The target is a DUF167 domain-containing protein from the Parcubacteria group.

Target sequence: MYIKVLVTPSAKREKVEEKEETLVISVREPASGNRANNRVREIVALRTAHPFGKVRILTGHRSRVKMISISS

Starting minibinder: MTLEELVDRTSVEGMAGVAQAIVERGKEDPTPENLSRLIELFIRMLKRYIELEKAERGEGIPVRELEDEFAAKYGPYVEEFAEVVDANQ

The predicted pose of the binder on its target:
């Protein structure tokens, strides 16, 4: 299963919304040190009812546009 | 021929050209609706890559390996597309 996300790091509030089949995610964590990426993986894991370890960022590790793989 | 048709019909050898066309279409029409549609085409291209590579190399090849190959080959186009998105936010 693959999903596309648009991420805003270092936001004042955490927010998740869906627009045009893209998850638009704001996280408080900064982009550095994988902190924002790991929080995005947590949000996606919870939203899709999958374990954190099954949620991979496939492309866009350093960009706001990310393709995420969720293995079953 | 639409971008959707190009994605659905391309060989693996043609995918770099299709990826570039997706990036260029985003530059031409950077509306949020179109950019969202174009991101979905990268996912469709990934699925087609897996389908074609399994047909060529065997059904037993691990999907994770094919995902990593796709990311290595076409991830740069997704990153270039991300720059279009950032410029228009």
């Amino acid at each position: 299963m693959y999903i596309k996300v648009l991420v805003t790091p270092s936001a004042k509030r955490e927010k998740v919304e869906e627009k045009e089949e893209t998850l638009v995610i704001s996280v408080r964590e900064p982009a550095s040190g994988n902190r924002a990426n790991n929080r995005v993986r947590e949000i996606v894991a919870l939203r899709t009812a999958h374990p954190f370890g099954k949620v991979r960022i496939l492309t866009g590790h350093r960009s706001r546009v990310k393709m995420i793989s969720i293995s079953s | 021929m639409t971008l959707e048709e190009l994605v659905d019909r391309t060989s693996v050898e043609g995918m770099a050209g299709v990826a570039q066309a997706i990036v260029e279409r985003g530059k031409e029409d950077p509306t949020p609706e179109n950019l969202s549609r174009l991101i979905e085409l990268f996912i469709r291209m990934l699925k087609r890559y897996i389908e074609l590579e399994k047909a060529e190399r065997g059904e037993g090849i691990p999907v994770r390996e094919l995902e990593d190959e796709f990311a290595a080959k076409y991830g740069p186009y997704v990153e270039e597309f991300a720059e279009v998105v950032d410029a228009n936010q």

Every structure and outcome here reflects how a prediction model sees the interface, and none is a laboratory measurement.

## Position 82

The binder's A82 rests against the target's V65. What does a larger side chain do here, with A to L at position 82?

The variant scores below the starting design, which remains the current lead. L82 reaches the target's S63 as well as V65, but binder I39 loses target V65 and binder L46 loses target M67. The added bulk may unsettle packing elsewhere.

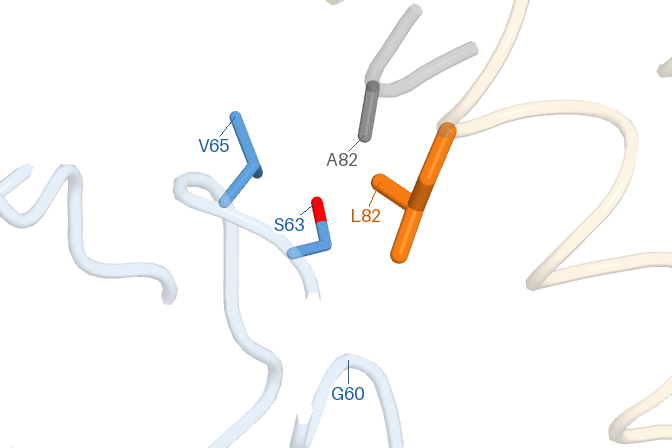
A to L at position 82, with the old side chain gray, the new one orange, and target G60, S63 and V65 blue. Dashes in these pictures mark polar contacts in a single prediction; the text follows the consensus of the predictions, so the two can differ.

## Position 71

On the binder's fourth helix, A71 touches target L58. How does A to V at position 71 fare?

Computed binding goes up, and this variant becomes the current lead. V71 still meets L58, probably covering that nonpolar side chain more fully. The binder's third helix also gains contacts with target K4 and V65, though some packing is lost elsewhere.

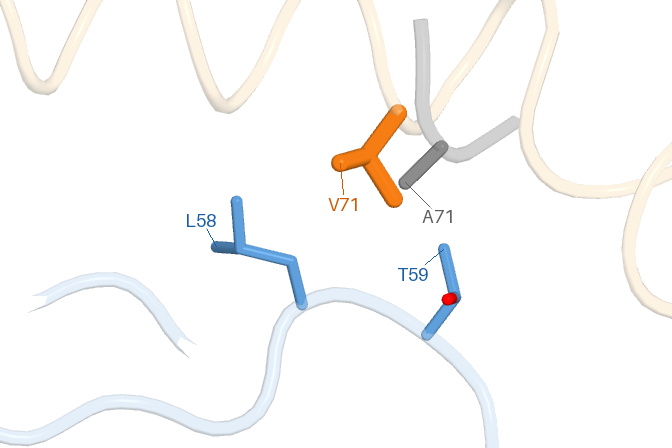
A to V at position 71, beside target L58 and T59.

## Positions 40 and 71

Binder E40 forms a salt bridge with target K4 but lies near the similarly charged target E21, while binder V71 leans on target L58. What follows from E to K at position 40 with V to I at position 71?

The result is a large predicted loss, and neither edit stays. K40 only grazes target E20 and E21, binder S36 loses its hydrogen bond to K4, and I71 touches target L58 and T59. Weakened pairing with K4 is a plausible cause, though the edits' effects cannot be separated.

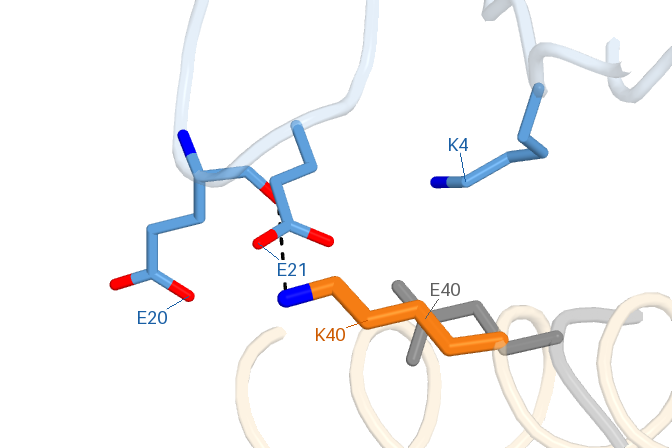
E to K at position 40, with target K4, E20 and E21.

## Position 46

Binder L46 lies against the ring of target Y2. What happens with L to Y at position 46?

The variant falls far behind the current lead in the prediction. The binder can no longer be placed reliably, so crowding by the larger ring is only a guess.

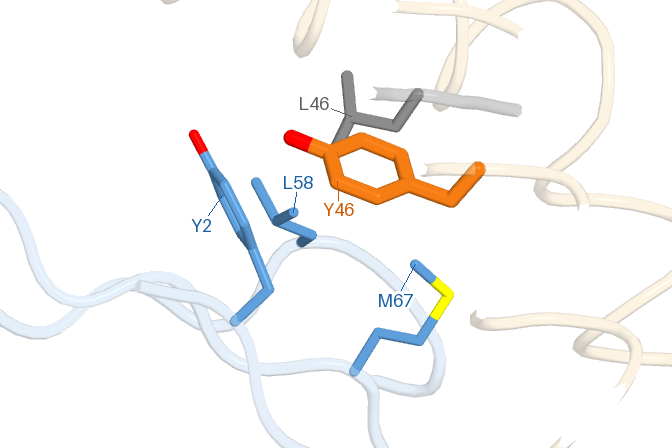
L to Y at position 46, near target Y2, L58 and M67.

## Positions 47 and 67

Binder K47 and E67 both touch target Y2. E67 also hydrogen bonds to target Y2 and S69 and forms a salt bridge with target R56. How do K to L at position 47 and E to Y at position 67 fare together?

Computed binding drops sharply, and the pair is set aside. No dependable arrangement emerges. Losing E67's polar network could explain this, but the edit at 47 may contribute.

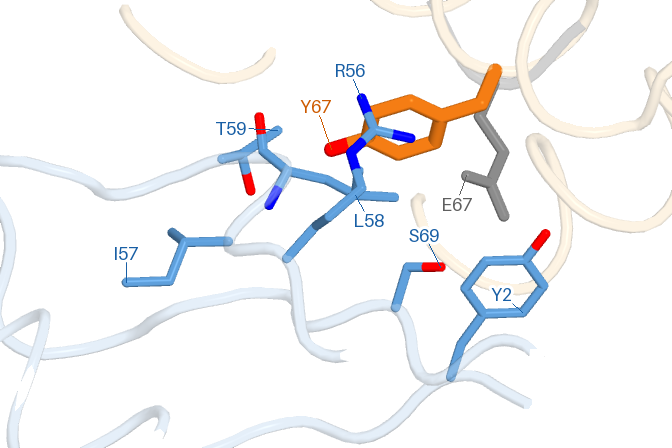
E to Y at position 67, with the variant laid onto the earlier pose near target Y2, R56, L58 and S69.

## Positions 35 and 71

Binder L35 contacts target V65, and binder V71 contacts target L58. What comes of L to F at position 35 with V to P at position 71?

The pair is predicted to be harmful, so the current lead stands. F35 finds no lasting partner, while P71 touches target L58 and T59. The lost V65 contact, proline's tendency to distort helices, or both may be responsible.

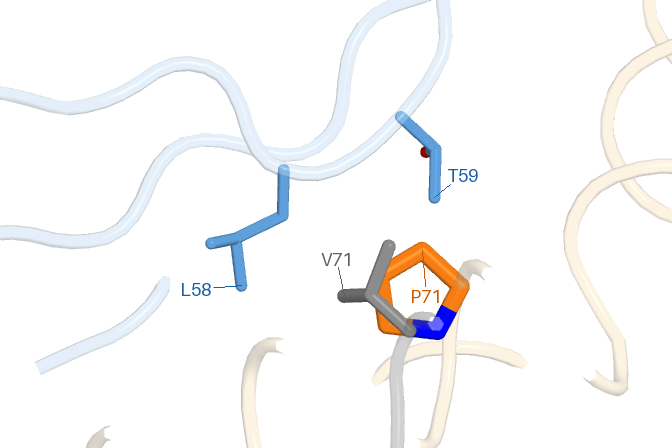
V to P at position 71, beside target L58 and T59.

## Positions 40 and 79

Binder E40 pairs with target K4, and binder E79 hydrogen bonds to the backbone of target G60. Where does E to K at position 40 with E to N at position 79 rank?

It scores below the current lead and is dropped. K40 touches K4 without a salt bridge, and N79 merely brushes target T59 and G60. Each edit removes a polar link, so either could matter.

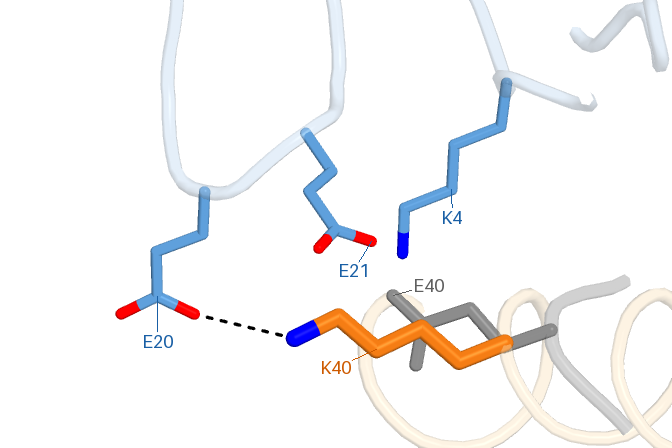
E to K at position 40, among target K4, E20 and E21.

## Aspartate at 67

Binder E67 links target Y2, S69 and R56. What if it is shortened but keeps its charge, with E to D at position 67?

Computed binding goes down, and E67 stays. D67 retains the hydrogen bonds to Y2 and S69 but loses the salt bridge with R56. Glutamate's extra length seems necessary to reach them all.

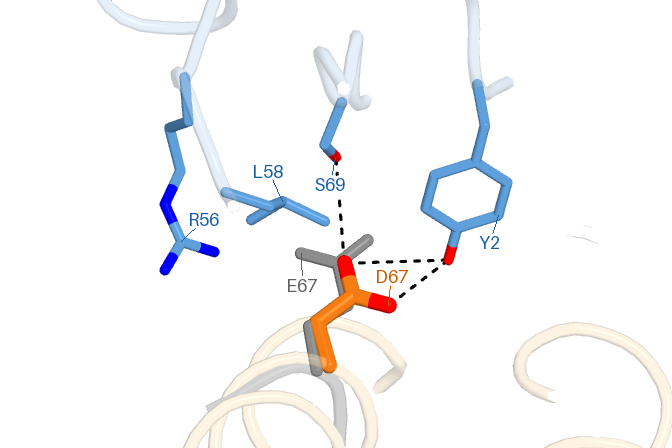
E to D at position 67, with target Y2, R56, L58 and S69.

## Position 43

Binder I43 nestles against target Y2 and M67. What is the effect of I to D at position 43?

This variant scores far below the current lead, and its placement is uncertain. A likely reason is the cost of taking a charged group out of water and pressing it against a largely nonpolar patch.

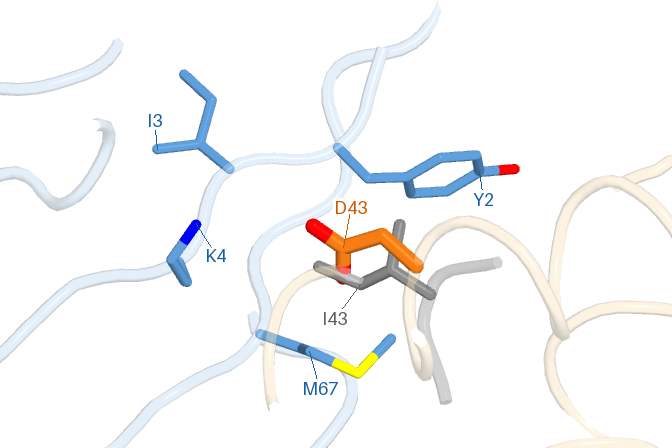
I to D at position 43, near target Y2, I3, K4 and M67.

## Arginine at 67

Binder E67 bonds with target Y2 and S69 and pairs with target R56. How does the prediction respond to E to R at position 67?

It shows a large loss, and the edit is discarded. With no trustworthy bound structure, the reason is an inference: arginine cannot replace glutamate as a hydrogen bond acceptor and would repel R56.

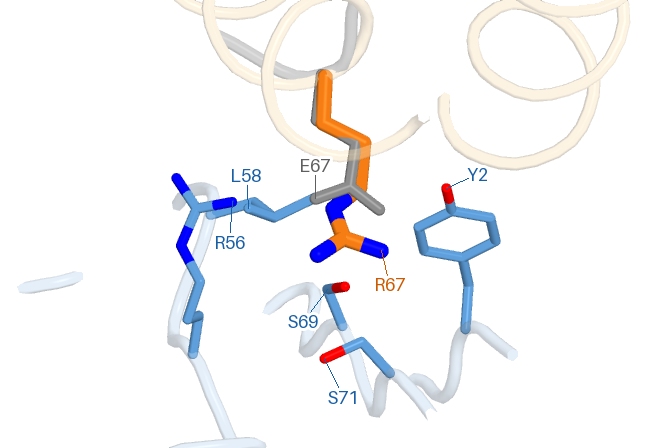
E to R at position 67, with the variant laid onto the earlier pose beside target Y2, R56, L58 and S69.

## Aspartate at 40

Binder E40 sits near both the positive K4 and the negative E21 of the target. What does E to D at position 40 do?

It brings a predicted gain, and D40 joins V71 in the current lead. The salt bridge with K4 survives, while the close approach to E21 disappears in this structure. The shorter side chain may ease repulsion.

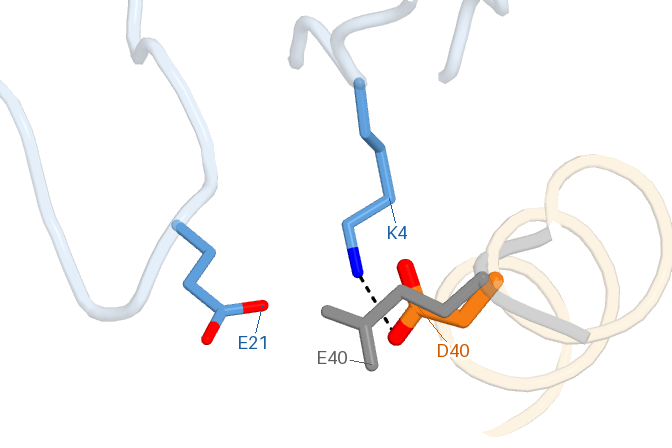
E to D at position 40, with target K4 and E21.

## Positions 67 and 79

Binder E67 engages target Y2, S69 and R56, and binder E79 bonds to the backbone of target G60. What results from E to K at position 67 with E to Y at position 79?

The variant comes out far behind in the prediction and is not kept. The binder shifts, leaving K67 against target M1 and Y79 against target L58. Both original polar attachments are gone, which probably explains the movement, though neither edit is isolated.

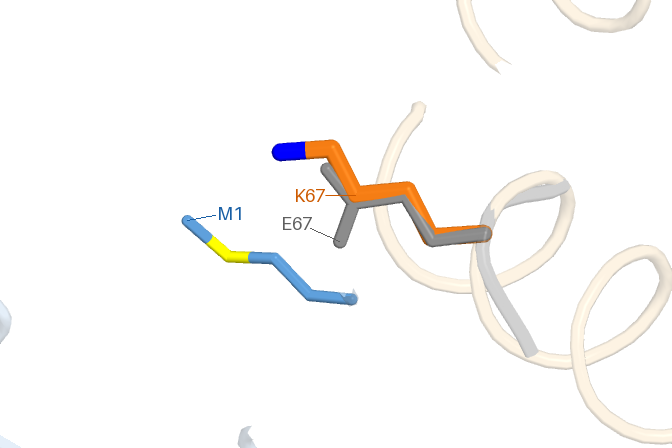
E to K at position 67 near target M1, with the old binder laid onto the new pose.

## Position 78

Binder V78 rests on target T59. Which way does computed binding move with V to N at position 78?

It goes down, so V78 remains. N78 still touches T59, but binder L35 and S36 lose packing against target V65 and K4, respectively. Valine may suit threonine's methyl group better than a polar amide does.

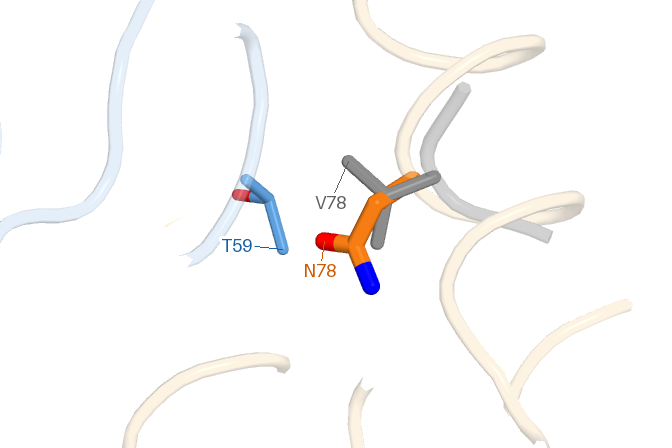
V to N at position 78, beside target T59.

## Asparagine at 46

Binder L46 offers a nonpolar surface to target Y2. How does L to N at position 46 compare?

The edit is predicted to be harmful and is left out. N46 hydrogen bonds to Y2 and touches target M67, so its contacts do not readily explain the loss. Leucine may simply fit the site, or support its helix, better.

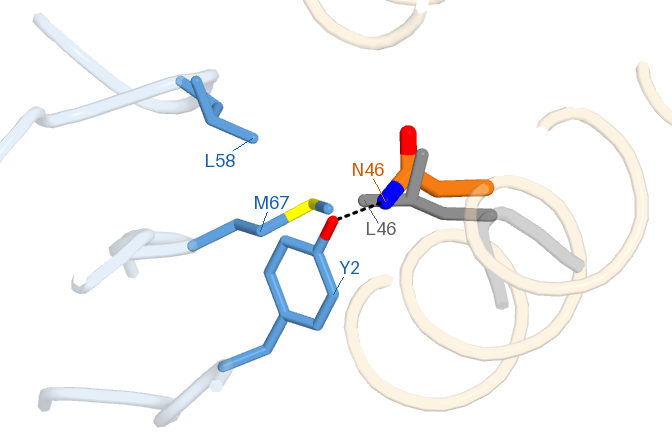
L to N at position 46, with target Y2, L58 and M67.

## Position 68

Binder D68 forms a salt bridge with target R56. What follows from D to W at position 68?

The variant scores below the current lead. W68 makes no consistent contact with the target. Binder D86 gains a salt bridge with target R64, but that apparently does not offset the one lost at R56.

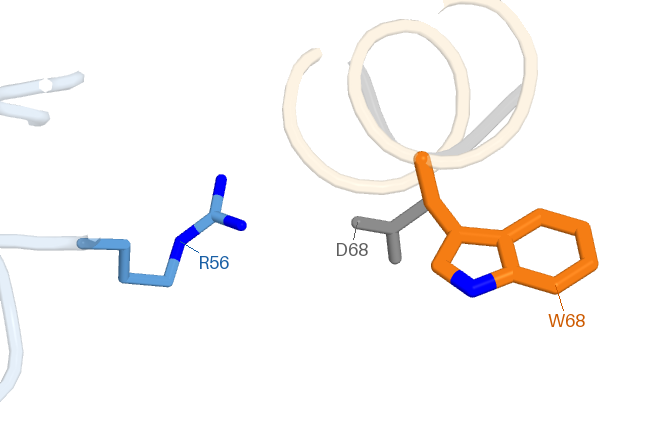
D to W at position 68, near target R56.

## Alanine at 40

Binder D40 touches target K4 and pairs with its charge. What happens with D to A at position 40?

There is a predicted loss, and D40 is retained. A40 still touches K4, but the salt bridge goes, as does binder S36's hydrogen bond to that lysine. K4 appears to favor a polar partner here.

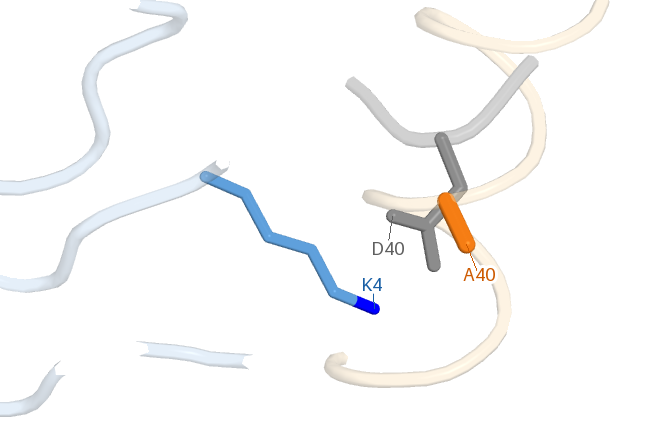
D to A at position 40, beside target K4.

## Positions 35 and 39

Binder L35 touches target V65, while binder I39 lies across target K4, V65 and M67. How do L to I at position 35 and I to F at position 39 fare?

They come out ahead in the prediction, and both enter the current lead. I35 has no stable target contact, whereas F39 keeps isoleucine's partners and adds target K66. Binder V85 now meets target V65, and binder D86 bonds to the backbone of target R64. The ring's broader coverage is a plausible reason, but neither edit is tested alone.

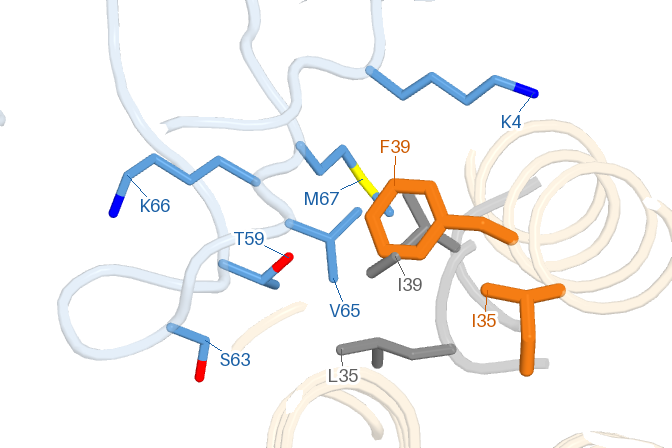
I to F at position 39 and L to I at position 35, with target K4, V65, K66 and M67.

## Positions 39 and 78

Binder F39 covers target K4, V65, K66 and M67, and binder V78 meets target T59. What comes of F to W at position 39 with V to N at position 78?

Computed binding falls steeply, leaving the current lead unchanged. W39 adds target V5, L6 and T22 but gives up M67, and N78 hydrogen bonds to T59. Binder E79 and D86 lose their bonds to the target's backbone. N78 has already scored lower alone, and tryptophan's bulk may add to the damage.

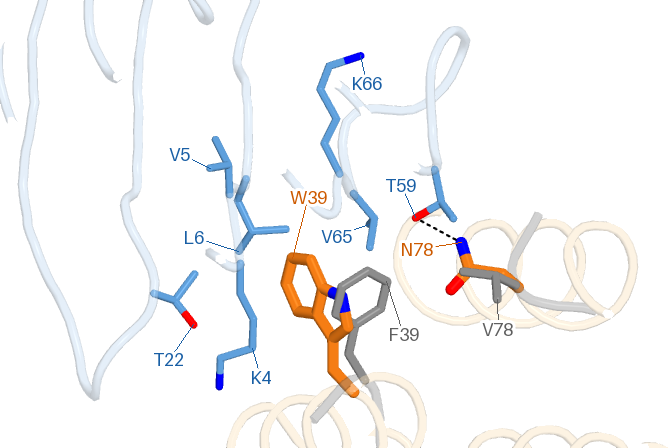
F to W at position 39 and V to N at position 78, with target K4, V5, L6, T22, T59, V65 and K66.

## Positions 35 and 40

Binder I35 has no regular target partner. Binder D40 pairs with target K4 but, in the current lead, also lies close to target E21. What do I to L at position 35 and D to N at position 40 do?

The variant scores above the current lead and replaces it. L35 still lacks a steady contact, N40 hydrogen bonds to both K4 and E21, and binder I43 gains contact with K4. A neutral amide can probably serve both charges without repulsion, although the restored leucine may contribute too.

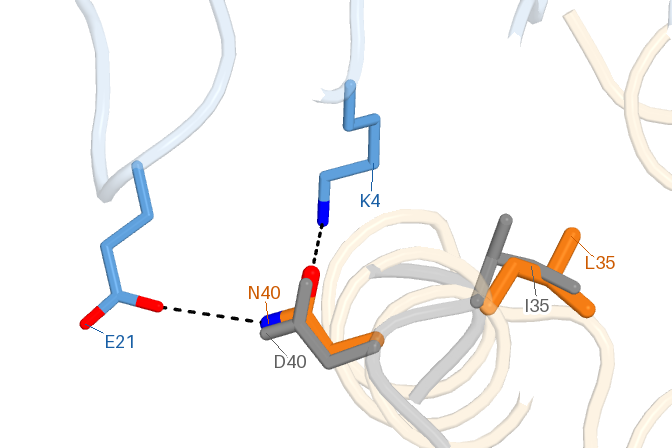
D to N at position 40 and I to L at position 35, with target K4 and E21.

## What the predictions favor

That variant is the best overall, with predicted binding far above that of the start. It carries I to F at position 39, E to N at position 40 and A to V at position 71.

Final sequence: MTLEELVDRTSVEGMAGVAQAIVERGKEDPTPENLSRLFNLFIRMLKRYIELEKAERGEGIPVRELEDEFVAKYGPYVEEFAEVVDANQ

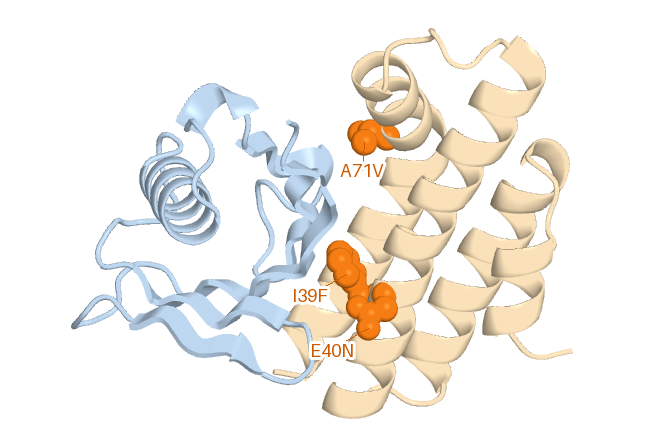
The whole final complex, with the target pale blue, the binder pale orange, and side chains that differ from the start as orange spheres.

The predictions favor a binder whose third and fourth helices lay well-fitted nonpolar side chains on the target's strands. Binder F39 covers target K4 and V65 through M67, binder I43 meets target K4 and M67, and binder L46 meets target Y2. Valines at binder positions 71 and 78 suit target L58 and T59.

Among polar positions, the predictions favor glutamate at 67, long enough to join target Y2, S69 and R56, with aspartate at 68 also pairing with R56. Position 40 does best with a side chain that bonds to target K4 without repelling target E21, as asparagine does. Binder E79 and D86 add bonds to the target's backbone, though their separate worth is untested.

The predictions disfavor a charge at 43, a positive or shortened side chain at 67, tyrosine or asparagine at 46, alanine at 40, tryptophan at 68, asparagine at 78 and leucine at 82. Lysine at 40, proline at 71 and tryptophan at 39 also look unfavorable, but each appears only alongside another edit.